The target is a bacterial Nudix hydrolase domain-containing protein.

Target sequence: MSKSRVSAGLLMYRIVGGVLQVLLVHPGGPFFRTKDEGAWSIPKGEVEPGEDPQAAAVREFAEEIGVEPTGPLLALTPVEQKGGKVVHAWAVEGDCDTGAISCNTFTIEWPPRSGRRAEFAEIDRAAFFGPEEAMRKINAGQAPLIDELEKIVEGLA

Starting minibinder: MNAFLLLFEIGGIVYKVYYQKLDGKYYATIFYGFDDDLFPKNPKEKDIEISEELFEKMKEVYLAQ

A model of the two together, with the target as the first chain:
Amino acid sequence: MSKSRVSAGLLMYRIVGGVLQVLLVHPGGPFFRTKDEGAWSIPKGEVEPGEDPQAAAVREFAEEIGVEPTGPLLALTPVEQKGGKVVHAWAVEGDCDTGAISCNTFTIEWPPRSGRRAEFAEIDRAAFFGPEEAMRKINAGQAPLIDELEKIVEGLA
Amino acid sequence: MNAFLLLFEIGGIVYKVYYQKLDGKYYATIFYGFDDDLFPKNPKEKDIEISEELFEKMKEVYLAQ
């Protein structure tokens, strides 16, 4: 029985006052509620069988953030997270209202053995970060995406 | 302290285990099957009764973090 070990996502960035900022999201639910540094990710999700990874990245971004990216997509070098999951990513220049994100929910019994079903957003926070802070926030396996984006942006200056 | 959550990485896979004392018994609820290490889209769970000794040892691990 196969499971997708490939995810695809978008690294949305903006330039504000000459400073690069990148959009990251924080997982919802009880498992990472008190975790911050290293717990953030680019918006991403599984690539479905037969699905084009770039199309998956756009689909997942729209589902998680609630807006469609409109600029050109710049392919980044795929990264490998712990456990062997490969993340394909594209950079896109853009902006969004991080206070108005709209994403899917999941439901679990929480706490365990309580008889209570609790609904959690898949993402509980979104924010733009400068490069230094983004490097501290992001899942360590995704950190090379930030470095690569910085070099691309510098080369365009 | 009657409940706490620990994360374990074994073989590159992160397991999330909720330990609790409830009605004089001790339990570990293991959450697994995440397709994304950060976003639990369809988490699965296995709940087992554990010994007081194991519960107290894991509590020591939790408090040492």

Every structure and binding effect described here comes from computation, not measurement.

## Trial 1

The starting binder, our current lead, receives p.Leu38Ile/p.Phe39Asp/p.Asp47Glu. Its loop residues Leu38 and Phe39 both rest against target Pro27 and Ser41, while Asp47, on strand 4, forms a salt bridge with target Arg113.

Predicted affinity decreases, so the mutations are dropped. Glu47 preserves the salt bridge, but the binder shifts and neither Ile38 nor Asp39 keeps a steady contact. Lost hydrophobic packing is a plausible cause, though the mutations cannot be judged separately.

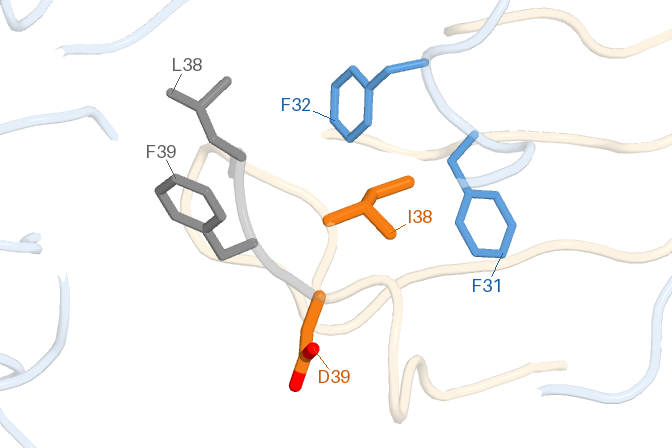
p.Leu38Ile/p.Phe39Asp near target Phe31 and Phe32, with the old binder overlaid on the new pose; old side chains are gray, new ones orange and target residues blue. Throughout, dashed lines are the polar contacts of just the one model drawn; a bond that most other predictions lack is treated as absent in the text.

## Trial 2

Next comes p.Leu5Phe/p.Phe34Tyr/p.Asp35Asn. Binder Leu5, on strand 1, grazes target Pro30 and Phe31. In the loop, Phe34 lies against target Phe31, and Asp35 hydrogen-bonds through its backbone to target Lys85 while sitting near the like-charged Glu46.

The combination is predicted to be strongly deleterious. Both new rings meet target Phe31, but Asn35 loses its hold, which may outweigh the aromatic packing.

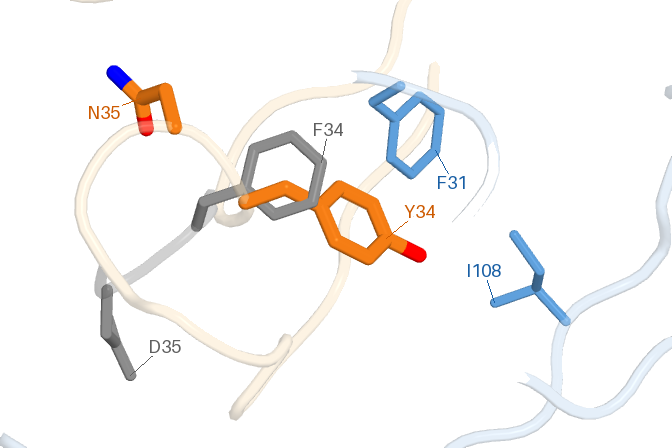
Overlay of p.Phe34Tyr/p.Asp35Asn, with target Phe31 and Ile108.

## Trial 3

The mutation p.Glu45Lys reverses a charge on strand 4, where binder Glu45 lies close to target Glu109.

Predicted affinity increases, and this design becomes the current lead. Lys45 forms a salt bridge with target Glu109, so the likely explanation is that repulsion has become attraction. The binder also repositions, bringing its Leu5 onto target Trp110 and its Val14 onto target Phe32.

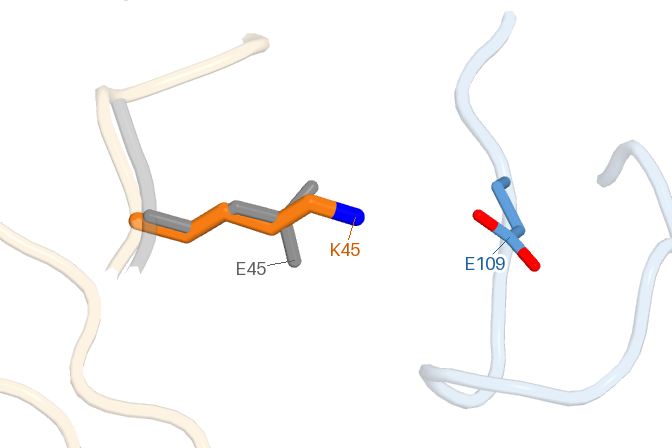
Overlay of p.Glu45Lys, with target Glu109.

## Trial 4

In p.Gly12Asn/p.Phe31Met/p.Leu38Val, binder Gly12 is a loop residue without a stable partner. Binder Phe31, on strand 3, nestles against target Phe31, Trp110 and Pro112, and binder Leu38 now meets target Phe32, Lys35 and Ala39.

Predicted affinity decreases sharply. The pose moves and Asn12 reaches target Gly83, but Met31 retains only target Phe31, and Val38 merely brushes the surface. A flexible thioether and a shorter branch probably fill these hydrophobic sites less well.

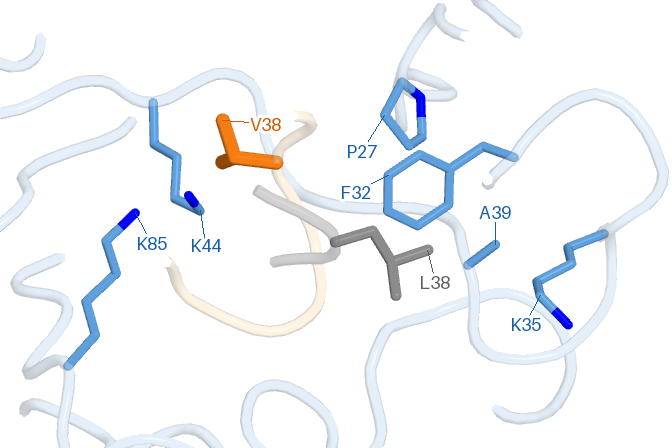
p.Leu38Val among target residues including Phe32, Lys35 and Ala39.

## Trial 5

The next set is p.Leu7Ile/p.Phe34Glu/p.Asp36Glu. Binder Leu7, on strand 1, touches target Phe32, and binder Phe34 covers target Phe31 and Phe32. The loop's Asp36 hydrogen-bonds to target Gln81, Asn139 and the Lys82 backbone.

Together they are predicted to be highly deleterious. In a shifted pose, Ile7 moves to target Lys35, Glu34 leaves the aromatic pair, and Glu36 holds only target Asn139. A carboxylate suits phenyl rings poorly, and an extra methylene may misplace the hydrogen bonds.

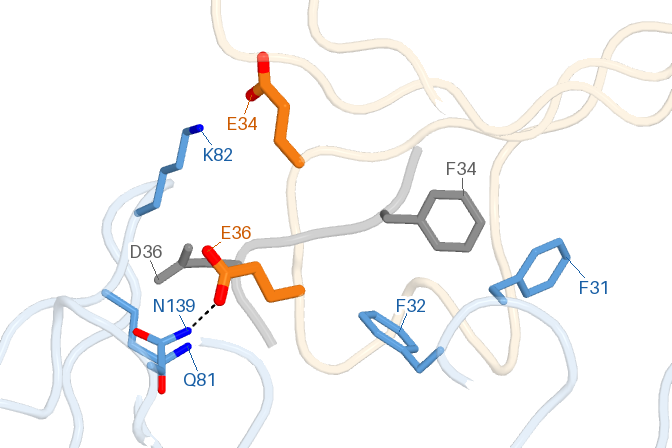
p.Phe34Glu/p.Asp36Glu with target Phe31, Phe32, Gln81, Lys82 and Asn139.

## Trial 6

Consider p.Tyr18Leu/p.Asp36Ser/p.Leu38Phe. Binder Tyr18, on strand 2, lies across target Trp110, Pro111 and Pro112. Binder Asp36 bonds to target Gln81, Lys82 and Asn139, while binder Leu38 sits by target Phe32, Lys35 and Ala39.

A large decrease in affinity is predicted. The complex cannot be modelled with confidence, so the new contacts are unknown. Three contact sites change at once, and none can be singled out.

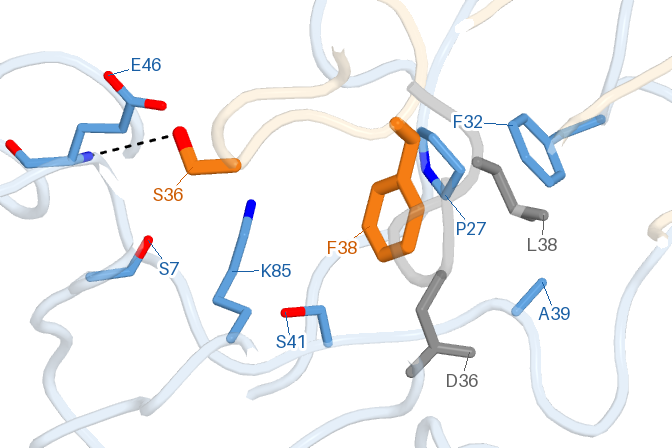
p.Asp36Ser/p.Leu38Phe with target residues including Pro27, Phe32, Ala39 and Lys85.

## Trial 7

On strand 1, p.Glu9Thr replaces a binder glutamate whose salt bridge to target Lys82 disappeared in trial 3, leaving it unpartnered.

This mutation is predicted to be beneficial and joins Lys45 in the current lead. Thr9 has no lasting contact either, so its own interactions do not explain the gain. Elsewhere, binder Lys41 acquires hydrogen bonds to the target backbone at Gly28 and Glu122.

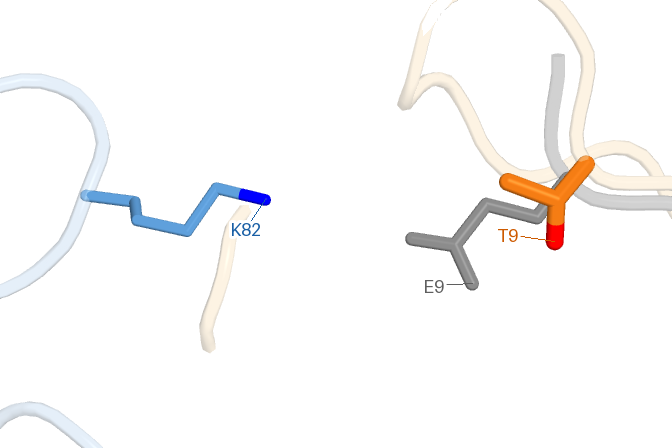
p.Glu9Thr with target Lys82.

## Trial 8

With p.Asp37Glu, a loop side chain grows by one methylene. Binder Asp37 forms salt bridges with target Lys44 and Lys85 and a hydrogen bond with target Gln81.

Predicted affinity decreases greatly. Glu37 turns to target Lys82 and Asn139, abandoning its former partners as the binder shifts. Since the charge is unchanged, this site apparently depends on the exact reach of aspartate.

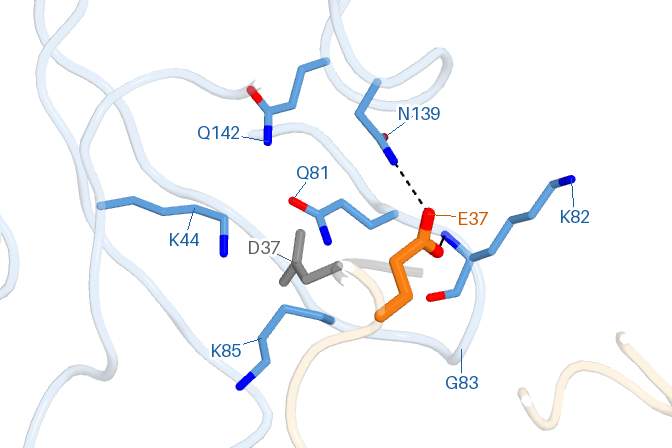
p.Asp37Glu with target residues including Lys44, Gln81, Lys82, Lys85 and Asn139.

## Trial 9

The mutation p.Pro43Tyr alters a binder loop proline that leans on target Phe31.

It is predicted to be deleterious. Tyr43 touches the same ring, but the pose changes, and binder Val14 and Phe34 both lose target Phe32. Proline's compact shape and restricted backbone may help position the loop.

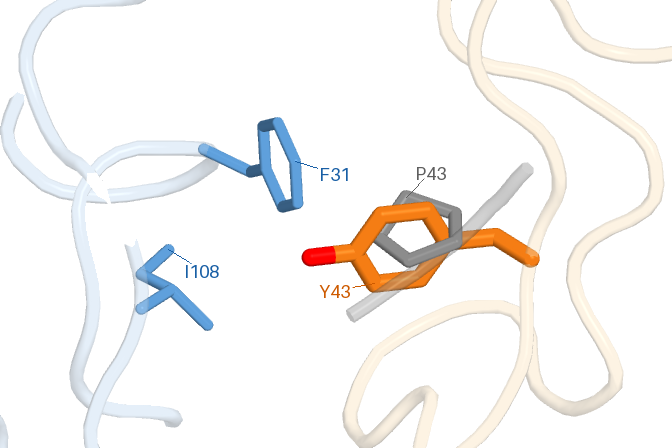
Overlay of p.Pro43Tyr, with target Phe31 and Ile108.

## Trial 10

Here p.Asp35Val puts a hydrophobic residue in the loop, where binder Asp35 now forms a salt bridge with target Lys85.

The result is a steep decrease in predicted affinity. Val35 only skims target Arg5, Glu46 and Lys85, and in the altered pose binder Asp36 lets go of target Gln81. Valine cannot pair with a lysine's charge, which probably unsettles this stretch.

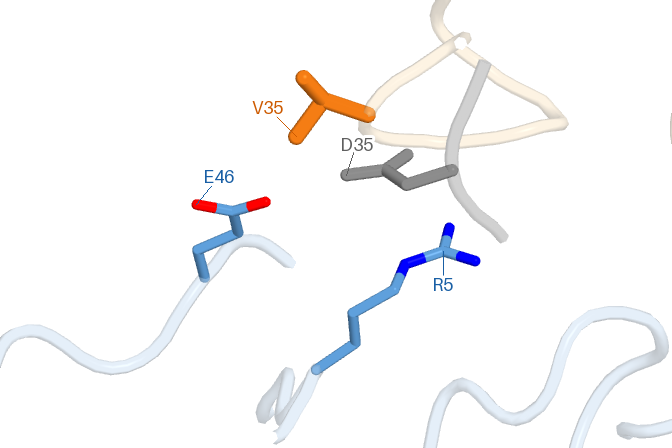
Overlay of p.Asp35Val, with target Arg5 and Glu46.

## Trial 11

The mutation p.Phe34Leu exchanges an aromatic side chain for an aliphatic one. Binder Phe34 rests on target Phe31 and Phe32.

It is predicted to be severely deleterious. The binder moves, and Leu34 finds no stable partner. Hydrophobicity alone seems insufficient, as a broad, flat ring can cover the two phenylalanines in a way leucine cannot.

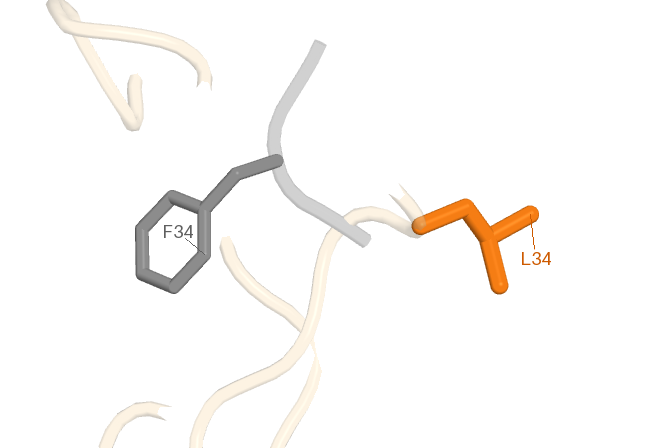
p.Phe34Leu, with the old binder overlaid on the new pose.

## Trial 12

With p.Asp35Thr, a small polar residue replaces the binder aspartate paired with target Lys85.

Predicted affinity decreases markedly. Thr35 makes no steady contact, and binder Asp36 again loses target Gln81. Asparagine, valine and threonine all lack aspartate's charge, which suggests that the carboxylate matters more than polarity alone.

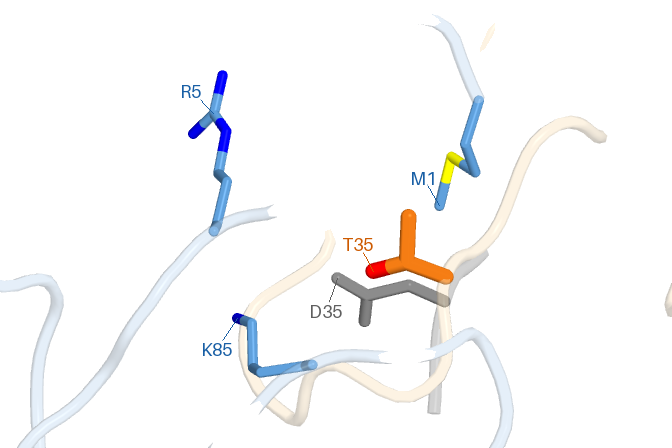
p.Asp35Thr with target Met1, Arg5 and Lys85.

## Trial 13

Now take p.Thr9Glu/p.Lys16Pro/p.Phe39Asp. Binder Thr9 and Phe39 have no stable partners in the current lead. Binder Lys16, on strand 2, lies along target Phe31 and Phe32 and hydrogen-bonds to the former's backbone.

Predicted affinity increases, and all three enter the current lead. The restored Glu9 forms a salt bridge with target Lys35, which binder Leu7 and Val14 now also touch. Pro16 keeps the aromatic packing without the hydrogen bond, and Asp39 stays free.

The new ion pair and an uncharged ring beside the phenylalanines may both help, but credit cannot be divided. Unlike in trial 1, replacing Phe39 sacrifices no packing: a mutation's effect can depend on the pose.

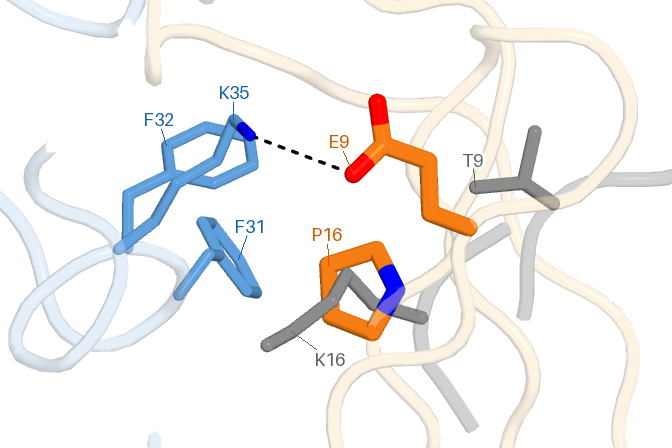
p.Thr9Glu/p.Lys16Pro with target Phe31, Phe32 and Lys35.

## Trial 14

On strand 2, p.Leu22Glu introduces an acid where binder Leu22 lies against target Arg113.

The mutation is predicted to be neutral and is not retained. Glu22 forms a salt bridge with the arginine, and binder Tyr27 adds a hydrogen bond to it. The ion pair may only repay the lost packing and the cost of shedding water.

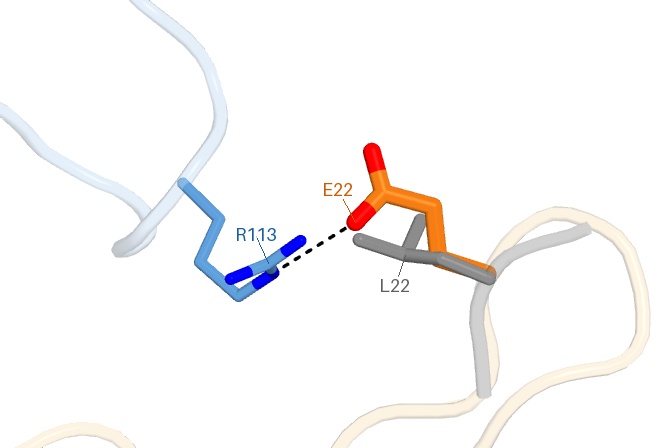
p.Leu22Glu with target Arg113.

## Trial 15

The mutation p.Pro16Phe places an aromatic ring where binder Pro16 meets target Phe31 and Phe32.

Predicted affinity decreases. Phe16 touches the same pair, while binder Val14 loses target Phe32. The bulky ring perhaps crowds its neighbor without reaching any new partner.

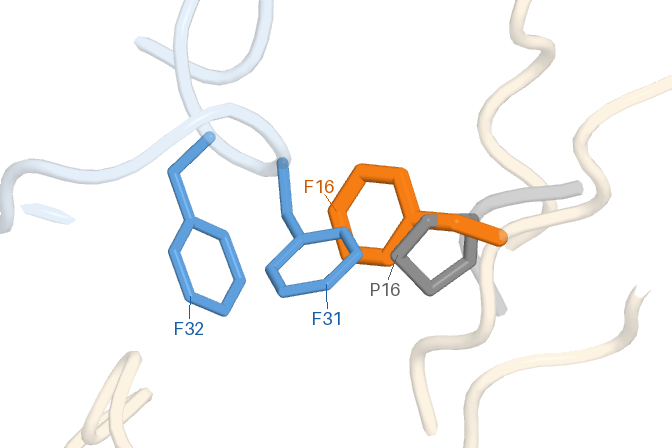
p.Pro16Phe with target Phe31 and Phe32.

## Trial 16

In the loop, p.Lys41Gln removes a positive charge. Binder Lys41 packs against target Phe106 and forms a salt bridge with target Glu122.

This change is predicted to be deleterious. Gln41 keeps the packing but offers Glu122 only a hydrogen bond, probably a weaker substitute. The bridge between binder Asp35 and target Lys85 also disappears.

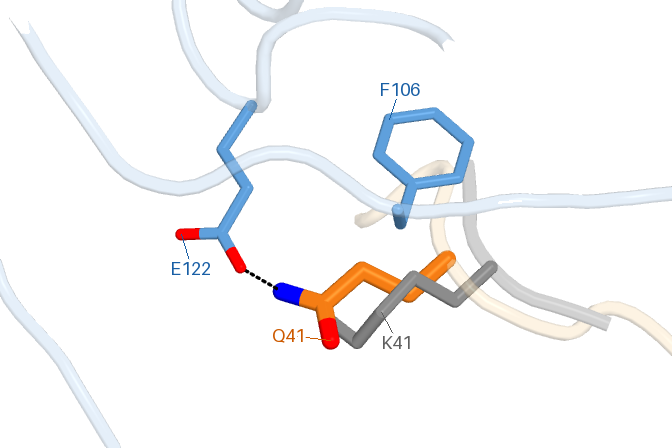
p.Lys41Gln with target Phe106 and Glu122.

## Trial 17

With p.Gln20Lys, strand 2 gains a positive charge. Binder Gln20 hydrogen-bonds to the backbone of target Pro112 and touches target Arg113.

Predicted affinity decreases substantially. Lys20 loses the hydrogen bond and sits near the arginine, making repulsion a likely cause. Farther away, binder Asp35 and Asp37 release target Lys85 and Gln81, respectively.

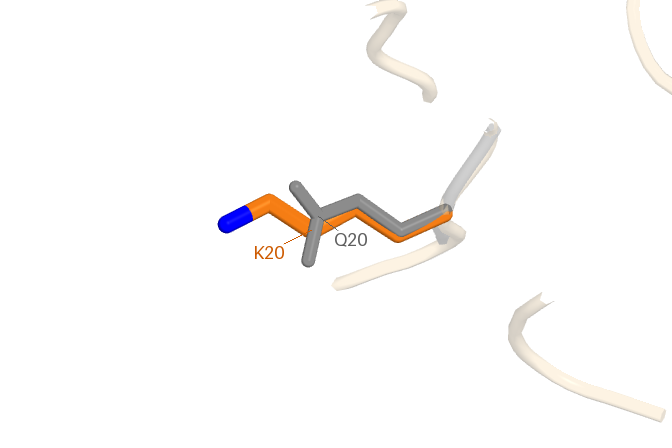
p.Gln20Lys, with the old binder overlaid on the new pose.

## Trial 18

The set p.Gln20Val/p.Tyr27Glu/p.Asp39Asn involves binder Gln20, which contacts target Pro112 and Arg113, and Tyr27 on strand 3, which also leans on that arginine. Binder Asp39 has no partner.

Predicted affinity is essentially unchanged, and the current lead stays. Val20 and Asn39 make no lasting contacts, while Glu27 forms a salt bridge with target Arg113. Either that bridge offsets the losses, or Gln20's hydrogen bond matters little and trial 17 mainly reflects charge.

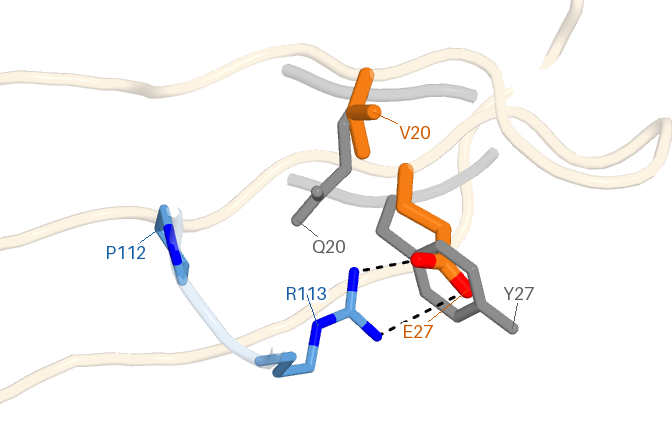
p.Gln20Val/p.Tyr27Glu with target Pro112 and Arg113.

## Trial 19

In p.Gly12Gln/p.Phe31Met/p.Asp37Tyr, binder Gly12 lightly brushes target Lys82. Binder Phe31 sits against target Phe31, Trp110 and Pro112, and binder Asp37 holds target Lys44, Lys85 and Gln81.

The combination is predicted to be strongly deleterious. Gln12 adds little, Met31 loses target Pro112, and Tyr37 swings toward target Pro27, Phe32, Lys35 and Ala39. Binder Asp36 takes over the bridges to target Lys44 and Lys85 but gives up Lys82. The rearranged loop and reduced packing may both contribute.

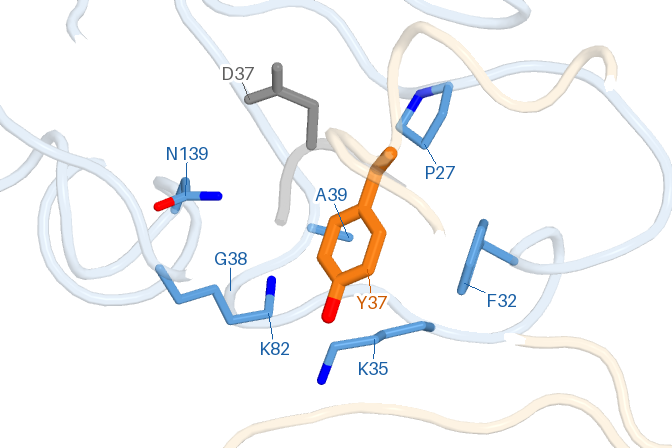
p.Asp37Tyr with target residues including Pro27, Phe32, Lys35 and Ala39.

## What the predictions favor

The best design comes from trial 13 and differs from the start by p.Lys16Pro/p.Phe39Asp/p.Glu45Lys. Its interface is confidently modelled, and its predicted affinity is much higher.

Final minibinder: MNAFLLLFEIGGIVYPVYYQKLDGKYYATIFYGFDDDLDPKNPKKKDIEISEELFEKMKEVYLAQ

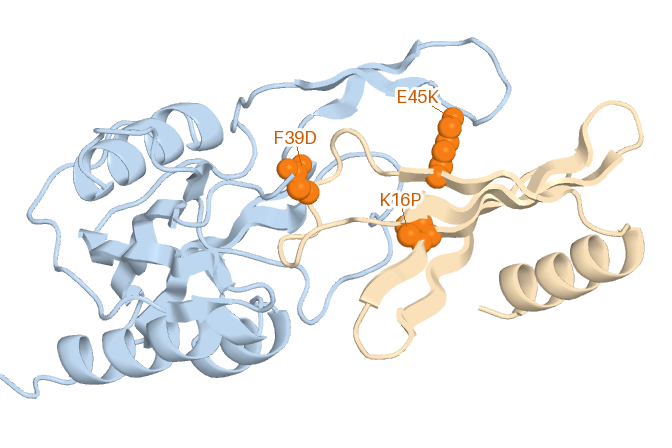
The final complex, with the target pale blue, the binder pale orange and side chains that differ from the start as orange spheres.

The predictions favor close-fitting nonpolar groups around target Phe31 and Phe32: phenylalanine at binder position 34, prolines at 16 and 43, and Val14 and Leu38 alongside. Binder Tyr18 and Phe31 cover target Trp110 and Pro112, although they and Leu38 were changed only in combinations.

The predictions also favor complementary charges. Binder Asp35 and Asp37 serve target Lys85 and Lys44, with Asp36 hydrogen-bonding between them in the loop. Binder Lys41 and Lys45 pair with target Glu122 and Glu109, and binder Glu9 with target Lys35. Around target Arg113, added acids appear tolerated but bring no predicted gain.

The changes to avoid are like charges facing target Glu109 or Arg113, neutralizing binder position 35 or 41, lengthening Asp37, removing the ring at 34, and putting bulky aromatics at 16 or 43.